# Pairing a minibinder with a strand of a Legionella pentapeptide repeat protein

An extended stretch of protein poses two chemical problems at once. Its backbone amides and carbonyls need hydrogen-bond partners, while its hydrophobic side chains need shelter from water. The site on this target, a pentapeptide repeat-containing protein from Legionella israelensis, presented both, along a strand that ran through a loop into a helical region.

Target sequence: MLNWCVAICLTTSKATGINWTTLNWPHIRLSSPFQFYNSIISHSSFYGLELQELIIEACIAHDVDFREADLRRANFKQTDFEKSQFVHTNLYGADFTEAHSYSIDPTQNDIKKAKFSLPDAIHLLDGFEIQIIG

Starting 91-residue minibinder: NKIEIEFDFRIKLTMSKIDDDDDFDDEDVKELKEILKDFIKFLVKQAIKKAKKKKKKKKIKVKVKVTSEIEKDKGKLTLKNTKIKITVKDD

In silico complex, binder last:
């Protein structure tokens, strides 16, 4: 039985094109095992991972695969999610304050209790196939 | 056309005891360093895989540079200011 846990925090890092689903984490028992700050993680995959309370703050996360992931209560503040995929993703309580360019279909993802900022929150309407006139 | 893949990581790897009265010993330090080593191996594999997707038949050259500092505080053992630079180029 292990009497400790390990967390990893990345700052100002360039970590593009990484498939995180293949990382063998022998000691994962943390509430926030990954923390990314001020980093570039574009073209990476978190597909199907259970990463509650994941932190991706103030990052460039273009074209990242979050499909099928458990990201409850994740911190996504100030992150650019251009072309990132959220399909069948658990985002309950996730914080998208000041996040940009996300495309999250509320009919395909659990966004209950999640936080979003205006004006970017209008992107939540994309999944309803409506026209927004302004 | 050249292949150049560069990962530039600045990380902090923190080990926390579950029990609040425990101190870290030399075996814990060794274990944390092994976790970092395994993480670096993972990153190298990712860089090589990415390079081979671009040009599958070329020989490649891999350089890895790592620096790290260890800090022991009550309840936490940290590999701080860890810098990992991985470069993959045509041979």
């Amino acid at each position: 039985m292990l009497n400790w846990c390990v967390a990893i925090c990345l700052t100002t890092s360039k970590a593009t094109g990484i498939n995180w689903t293949t990382l063998n984490w022998p000691h994962i028992r943390l509430s926030s095992p990954f923390q990314f700050y001020n980093s570039i993680i574009s073209h990476s995959s978190f597909y199907g991972l259970e990463l509650q309370e994941l932190i991706i703050e103030a990052c460039i996360a273009h074209d990242v695969d979050f499909r099928e992931a458990d990201l409850r209560r994740a911190n996504f503040k100030q992150t650019d999610f251009e072309k990132s995929q959220f399909v069948h993703t658990n985002l309950y309580g996730a914080d998208f304050t000041e996040a940009h360019s996300y495309s999250i279909d509320p009919t395909q993802n659990d966004i209950k209790k999640a936080k979003f900022s205006l004006p970017d929150a209008i992107h939540l309407l994309d999944g309803f196939e409506i026209q927004i006139i302004g | 056309n050249k292949i150049e893949i560069e990962f530039d990581f600045r990380i902090k790897l923190t080990m926390s005891k579950i029990d609040d009265d425990d101190d870290f010993d030399d075996e814990d330090v060794k274990e944390l360093k092994e976790i970092l080593k395994d993480f670096i191996k993972f990153l190298v594999k990712q860089a090589i895989k990415k390079a081979k997707k671009k040009k599958k038949k070329k020989k490649i050259k891999v350089k890895v540079k790592v620096t790290s500092e260890i800090e022991k505080d009550k309840g936490k053992l940290t590999l701080k200011n860890t810098k990992i630079k991985i470069t993959v180029k045509d041979d």

The binder laid its first strand alongside target residues Cys5 to Lys14, and its first helix covered hydrophobic side chains from Trp4 to Leu23. All structures and binding outcomes here were computed, and none came from an assay. Each round made substitutions in the best design so far and was compared with it.

## The ends of the interface

Round 1 tried E31A in the binder's helix, and predicted binding was unchanged. Glu31 had rested against target Trp4, which the short alanine hardly reached, and binder Asp22 lost its hydrogen bond to target Asn3. Neither contact seemed essential, and the starting design stayed.

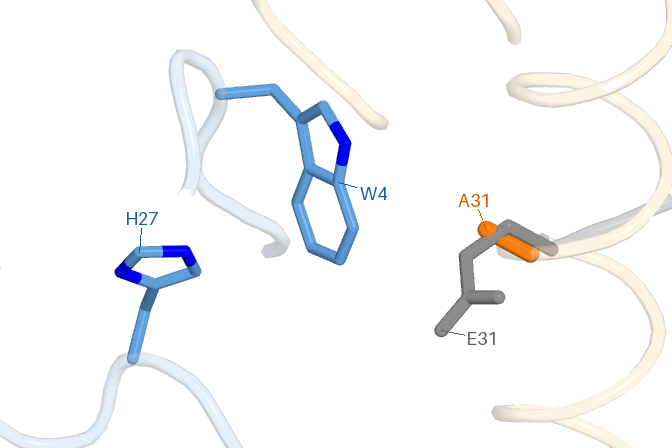
E31A is shown with target Trp4 and His27, with the old side chain gray, the new one orange and target residues blue. Only one of the repeated predictions is pictured each time, with dashes for its possible hydrogen bonds; the text goes by what most predictions agree on, which may be fewer bonds.

Round 2 made F7N in the binder's strand, a substitution expected to enhance affinity. Phe7 had packed against target Ile18. Asn7 instead lay against target Lys14 and Ala15 and hydrogen-bonded to both the backbone and side chain of Thr16, while binder Lys50 gave up its bond to that backbone. A small amide probably suited the loop's polar groups better than a ring that could not pair with them. This became the best design so far.

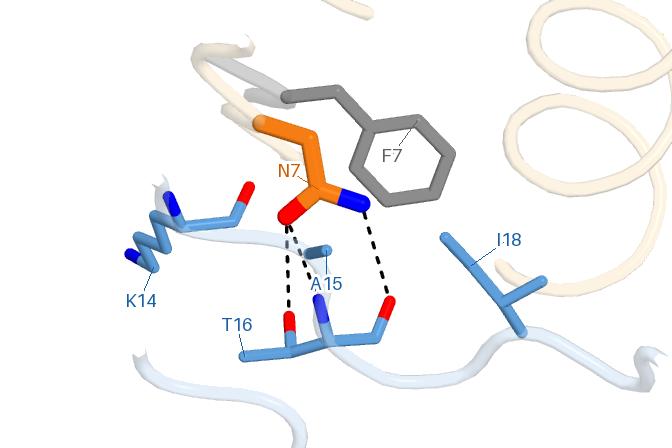
F7N is shown with target Lys14, Ala15, Thr16 and Ile18.

In round 3, K50Y in the helix left predicted binding about the same. Lys50 had only grazed target Thr16 and Gly17, whereas tyrosine settled against Gly17 and His43. Elsewhere, binder Leu32 lost contact with target Val6. The new packing brought no net benefit, and the substitution was set aside.

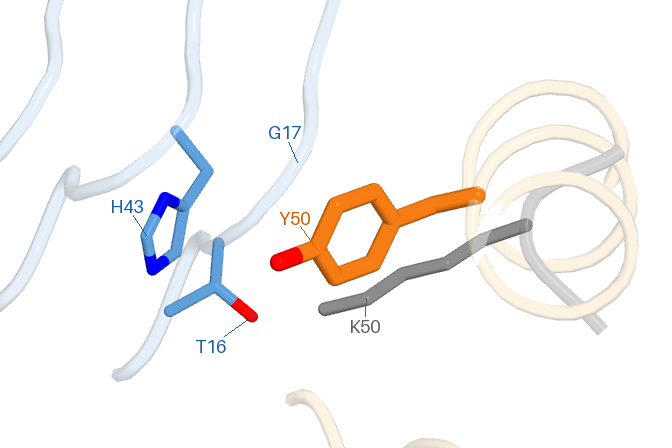
K50Y is shown with target Thr16, Gly17 and His43.

## The paired strand and the helix beside it

Round 4 combined K12A, E31Y and L32V, and the variant was about as likely to bind, by the model. Ala12 kept the backbone pairing with target Cys9, and Tyr31 covered target Trp4 as glutamate had. The shorter Val32 lost target Val6, while the backbone of binder Ile5 gained a bond to target Lys14. The set was not retained.

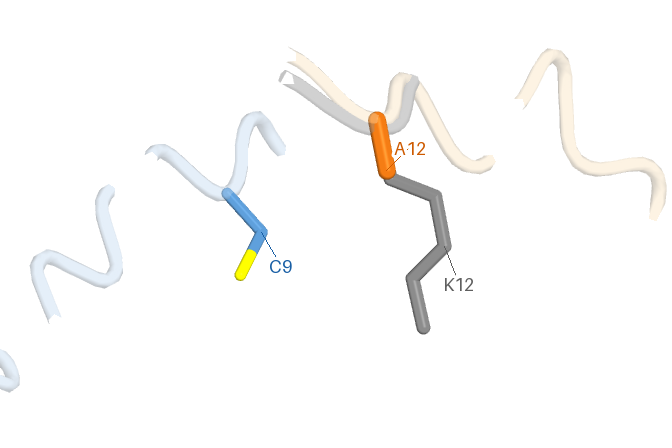
K12A is shown with target Cys9.

Round 5 tested S16I, with no clear change in predicted binding. Serine and isoleucine both paired with target Cys5 through the backbone, which may explain why such different side chains served equally. Binder Phe39 lost contact with target Leu23, and Ser16 was kept.

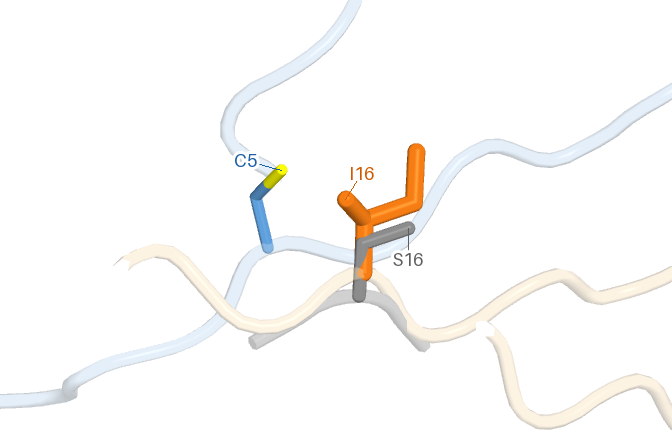
S16I is shown with target Cys5.

Round 6 brought together R10N, L13F and I35Y, and the result was comparable by the score. Asn10 preserved arginine's backbone bonds to target Thr11 and Ser13 and added side-chain bonds to the backbone of Thr11 and Thr12. Phe13 kept target Ile8 but lost Trp25, and Tyr35 kept Trp4 but lost Val6 and Trp25. Binder Leu32 and Phe39 also shed contacts. Polar gains may have offset packing losses, and the variant was dropped.

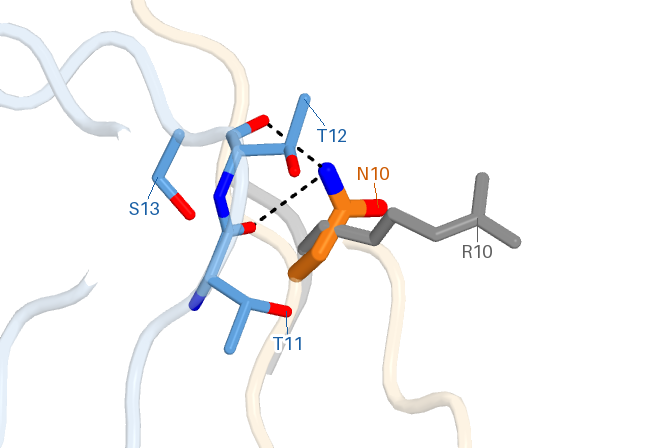
R10N is shown with target Thr11, Thr12 and Ser13.

In round 7, R10K left predicted binding essentially unchanged. Lysine preserved the positive charge and the backbone bonds to target Thr11 and Ser13. Binder Asp38 gained a hydrogen bond to target His27, while some packing on target Val6 and Trp25 disappeared. Arg10 remained.

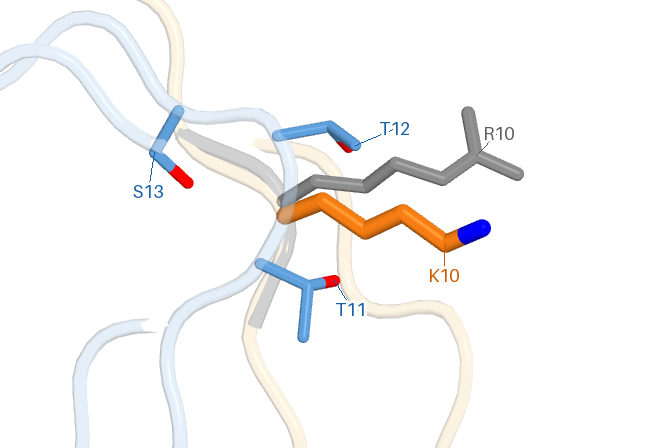
R10K is shown with target Thr11, Thr12 and Ser13.

Round 8 shortened a helix side chain with I35V, which was expected neither to enhance nor to reduce affinity. Valine still covered target Trp4 and Val6 and touched Ile28 in place of Trp25. This hydrophobic patch apparently accepted either branched side chain, and Ile35 stayed.

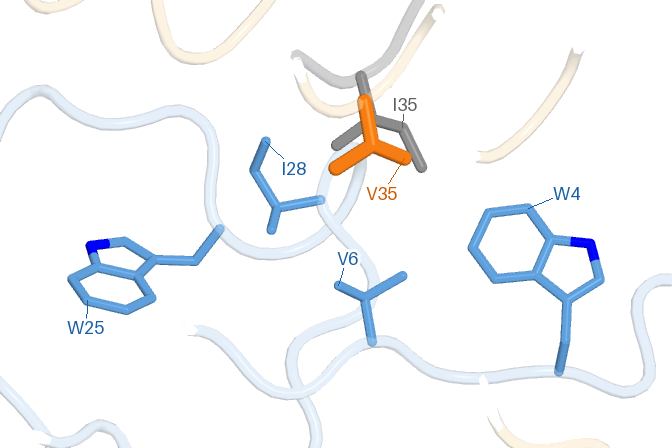
I35V is shown with target Trp4, Val6, Trp25 and Ile28.

Round 9 combined E6Y, L13N and F39H, and the variant was far less likely to bind, by the model. Glu6 had only brushed target Lys14, but Leu13 had packed against Ile8 and Trp25, and Phe39 against Ile8, Trp20, Leu23 and Trp25. The variant could not be placed reliably, so its contacts were unknown. Putting polar groups on that hydrophobic surface was a plausible cause, although no single substitution could be blamed. The set was discarded.

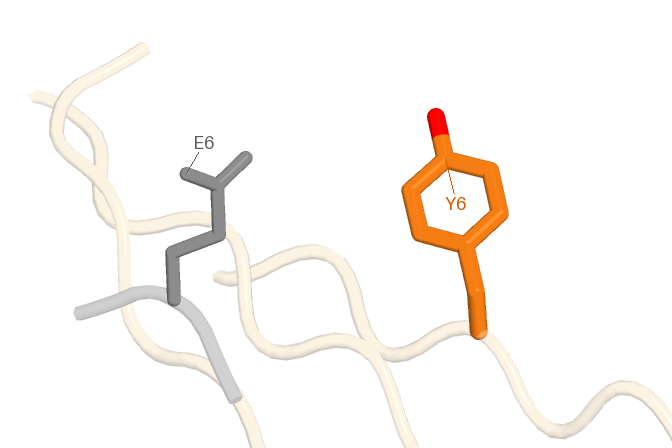
E6Y is shown with the variant laid onto the earlier design's pose and no target residue near enough to draw.

## The binder loop beside target Asn3

Round 10 introduced I18D into the loop after the binder's strand, and predicted binding held level. Aspartate maintained the backbone pairing with target Asn3 but gave up isoleucine's packing on Asn3 and Trp4. Binder Met15 also lost target Val6. The substitution was not adopted.

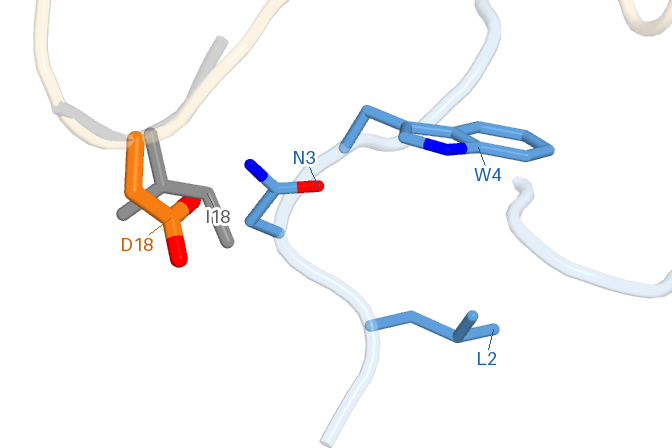
I18D is shown with target Leu2, Asn3 and Trp4.

Round 11 tried I18N at the same position, and it too was equivalent by the score. Asparagine lost even the backbone pairing and only skimmed target Asn3. Together, the two rounds suggested that this end of the interface contributed little. Binder Ile18 stayed.

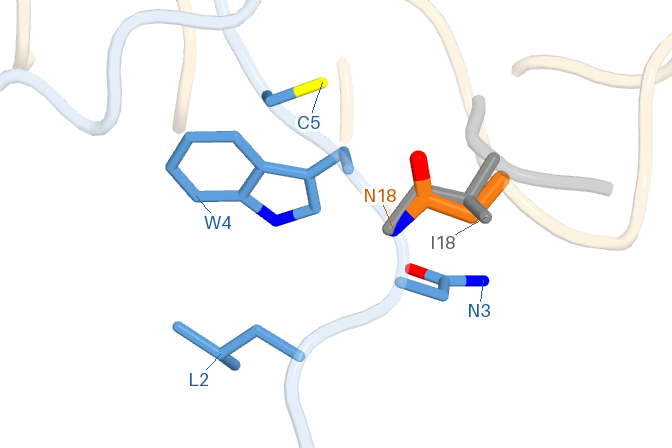
I18N is shown with target Leu2, Asn3, Trp4 and Cys5.

## Along the strand, from target Cys5 to Lys14

Round 12 made L13Y, which was expected to reduce affinity sharply. Leu13 had packed on target Ile8 and Trp25, but tyrosine found no stable contact and the binder shifted. Binder Phe9, Met15 and Ile35 lost target Leu10, Val6 and Trp25, respectively. Size alone was an incomplete explanation, since phenylalanine had been tolerated here, albeit alongside other substitutions. The hydroxyl may have been hard to bury, a reading that also fitted the variant containing Asn13. Leucine was kept.

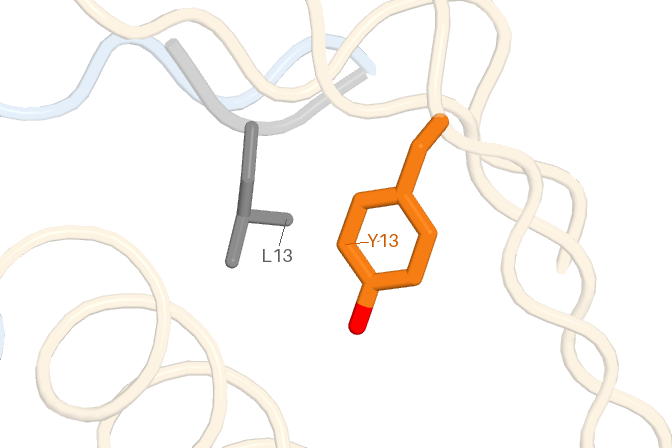
L13Y is shown with the old binder laid onto the new pose and no target residue near enough to draw.

In round 13, D8Y made no appreciable difference to predicted binding. Tyrosine kept aspartate's backbone pairing with target Lys14 and added packing against Ser13 and Lys14. Covering these polar residues seemed to offer little, and Asp8 remained.

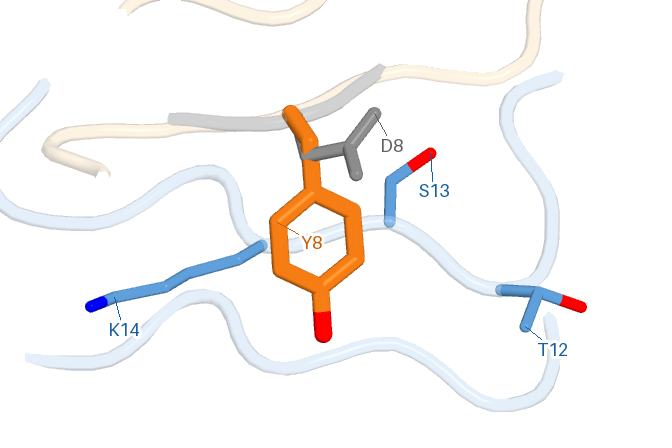
D8Y is shown with target Thr12, Ser13 and Lys14.

Round 14 tested I11F, and the variant was no more or less likely to bind, by the model. Phenylalanine packed on target Ile8 and Leu10, as isoleucine had. However, binder Phe9 lost target Leu10 and Ile18, and binder Leu32 lost target Val6. The larger ring may have displaced its neighbors' contacts, and it was not carried forward.

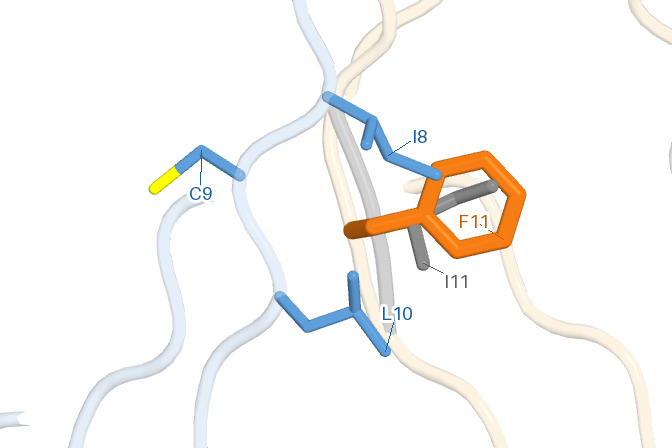
I11F is shown with target Ile8, Cys9 and Leu10.

Round 15 combined R10N, L13I and K50Y, and predicted binding was improved. Asn10 again added side-chain bonds to the backbone of target Thr11 and Thr12. Ile13 held target Ile8 but not Trp25, and Tyr50 packed on Gly17 and His43, where lysine had made little contact. Binder Glu31 gained a hydrogen bond to target Trp4, while Asn7 lost its bond to the Thr16 side chain, and Met15 and Leu32 lost target Val6.

K50Y alone had been neutral, R10N had appeared in a neutral combination, and L13I was never tested alone. The gain therefore belonged to the set, which was carried forward as the best design so far.

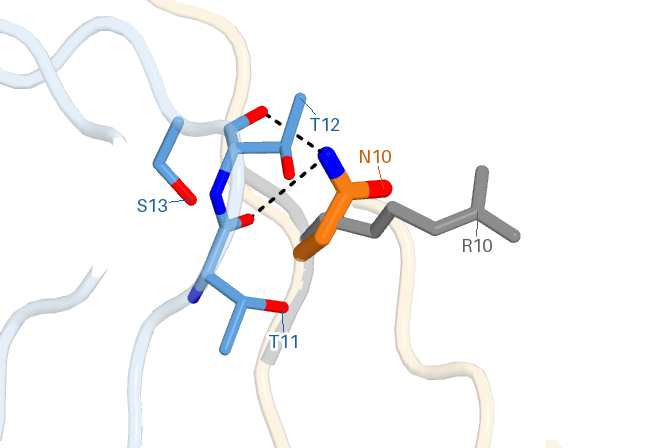
R10N is shown with target Thr11, Thr12 and Ser13.

Round 16 applied D8E, S16I and D28E, and the variant was markedly inferior by the score. The binder adopted a different pose, in which positions 8 and 16 lost their backbone pairing with target Lys14 and Cys5. Glu28, at a helix position that had made no lasting contact, just reached target Asn3. S16I and another substitution at position 8 had each been tolerated earlier, and the contacts did not explain why this combination moved the binder. It was rejected.

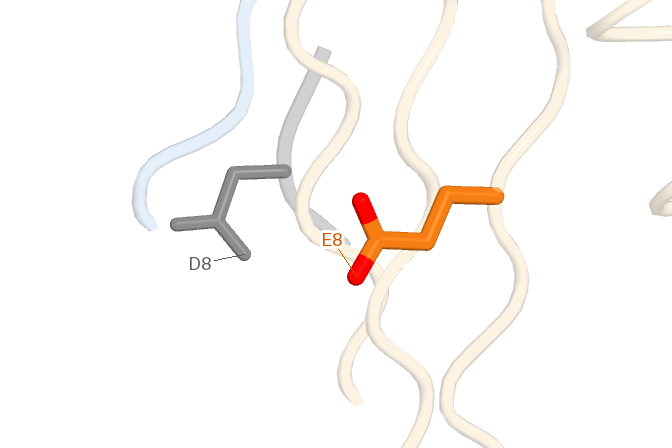
D8E is shown with the old binder laid onto the new pose and no target residue near enough to draw.

## The helix beside target Asn19

Round 17 tried Q46H, and predicted binding was reduced. Histidine kept glutamine's packing on target Ile18 and Asn19 and its hydrogen bond to Thr22, but lost the bond to the Asn19 backbone. The flexible amide could probably reach both partners where the rigid ring could not. Gln46 was kept.

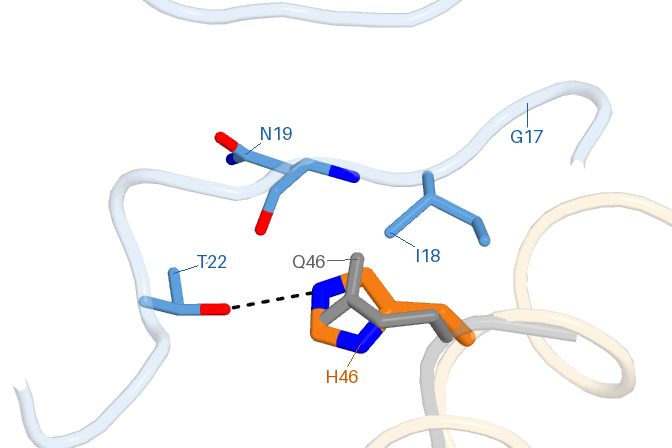
Q46H is shown with target Gly17, Ile18, Asn19 and Thr22.

## What this target wants from a binder

The best design overall came from round 15 and carried F7N, R10N, L13I and K50Y. It was superior to the start by the score, and its interface was modelled with confidence.

Final sequence: NKIEIENDFNIKITMSKIDDDDDFDDEDVKELKEILKDFIKFLVKQAIKYAKKKKKKKKIKVKVKVTSEIEKDKGKLTLKNTKIKITVKDD

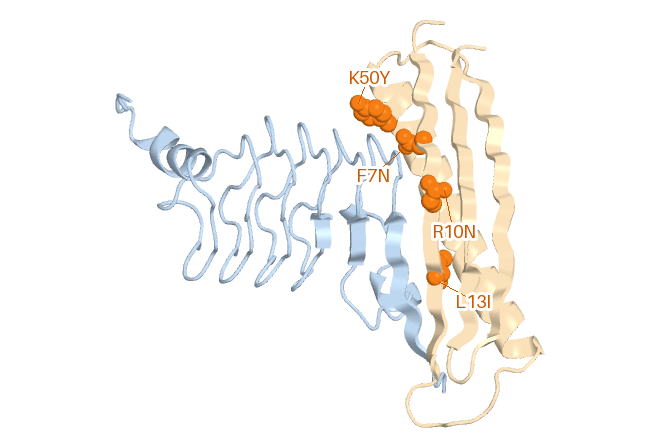
The final complex is shown with the target pale blue, the binder pale orange and side chains that differ from the start as orange spheres.

The predictions favored a strand paired with the target through the backbone of binder positions 8, 10, 12, 14 and 16. Between these, hydrophobic side chains at 9, 11, 13 and 15 covered target Ala15, Leu10, Ile8 and Trp4. Binder Phe39 and Phe42 extended that cover over target Trp20 and Leu23, although neither was tested alone.

Along the target's loop, the predictions favored amides able to reach its backbone: binder Asn7 at Thr16 and Gln46 at Asn19. Asn10, Ile13 and Tyr50 were favored as a group, while binder positions 18, 31 and 35 tolerated variation. The computed results argued against polar groups at position 13, especially tyrosine, against histidine at 46, and against combinations that disturbed the strand pairing.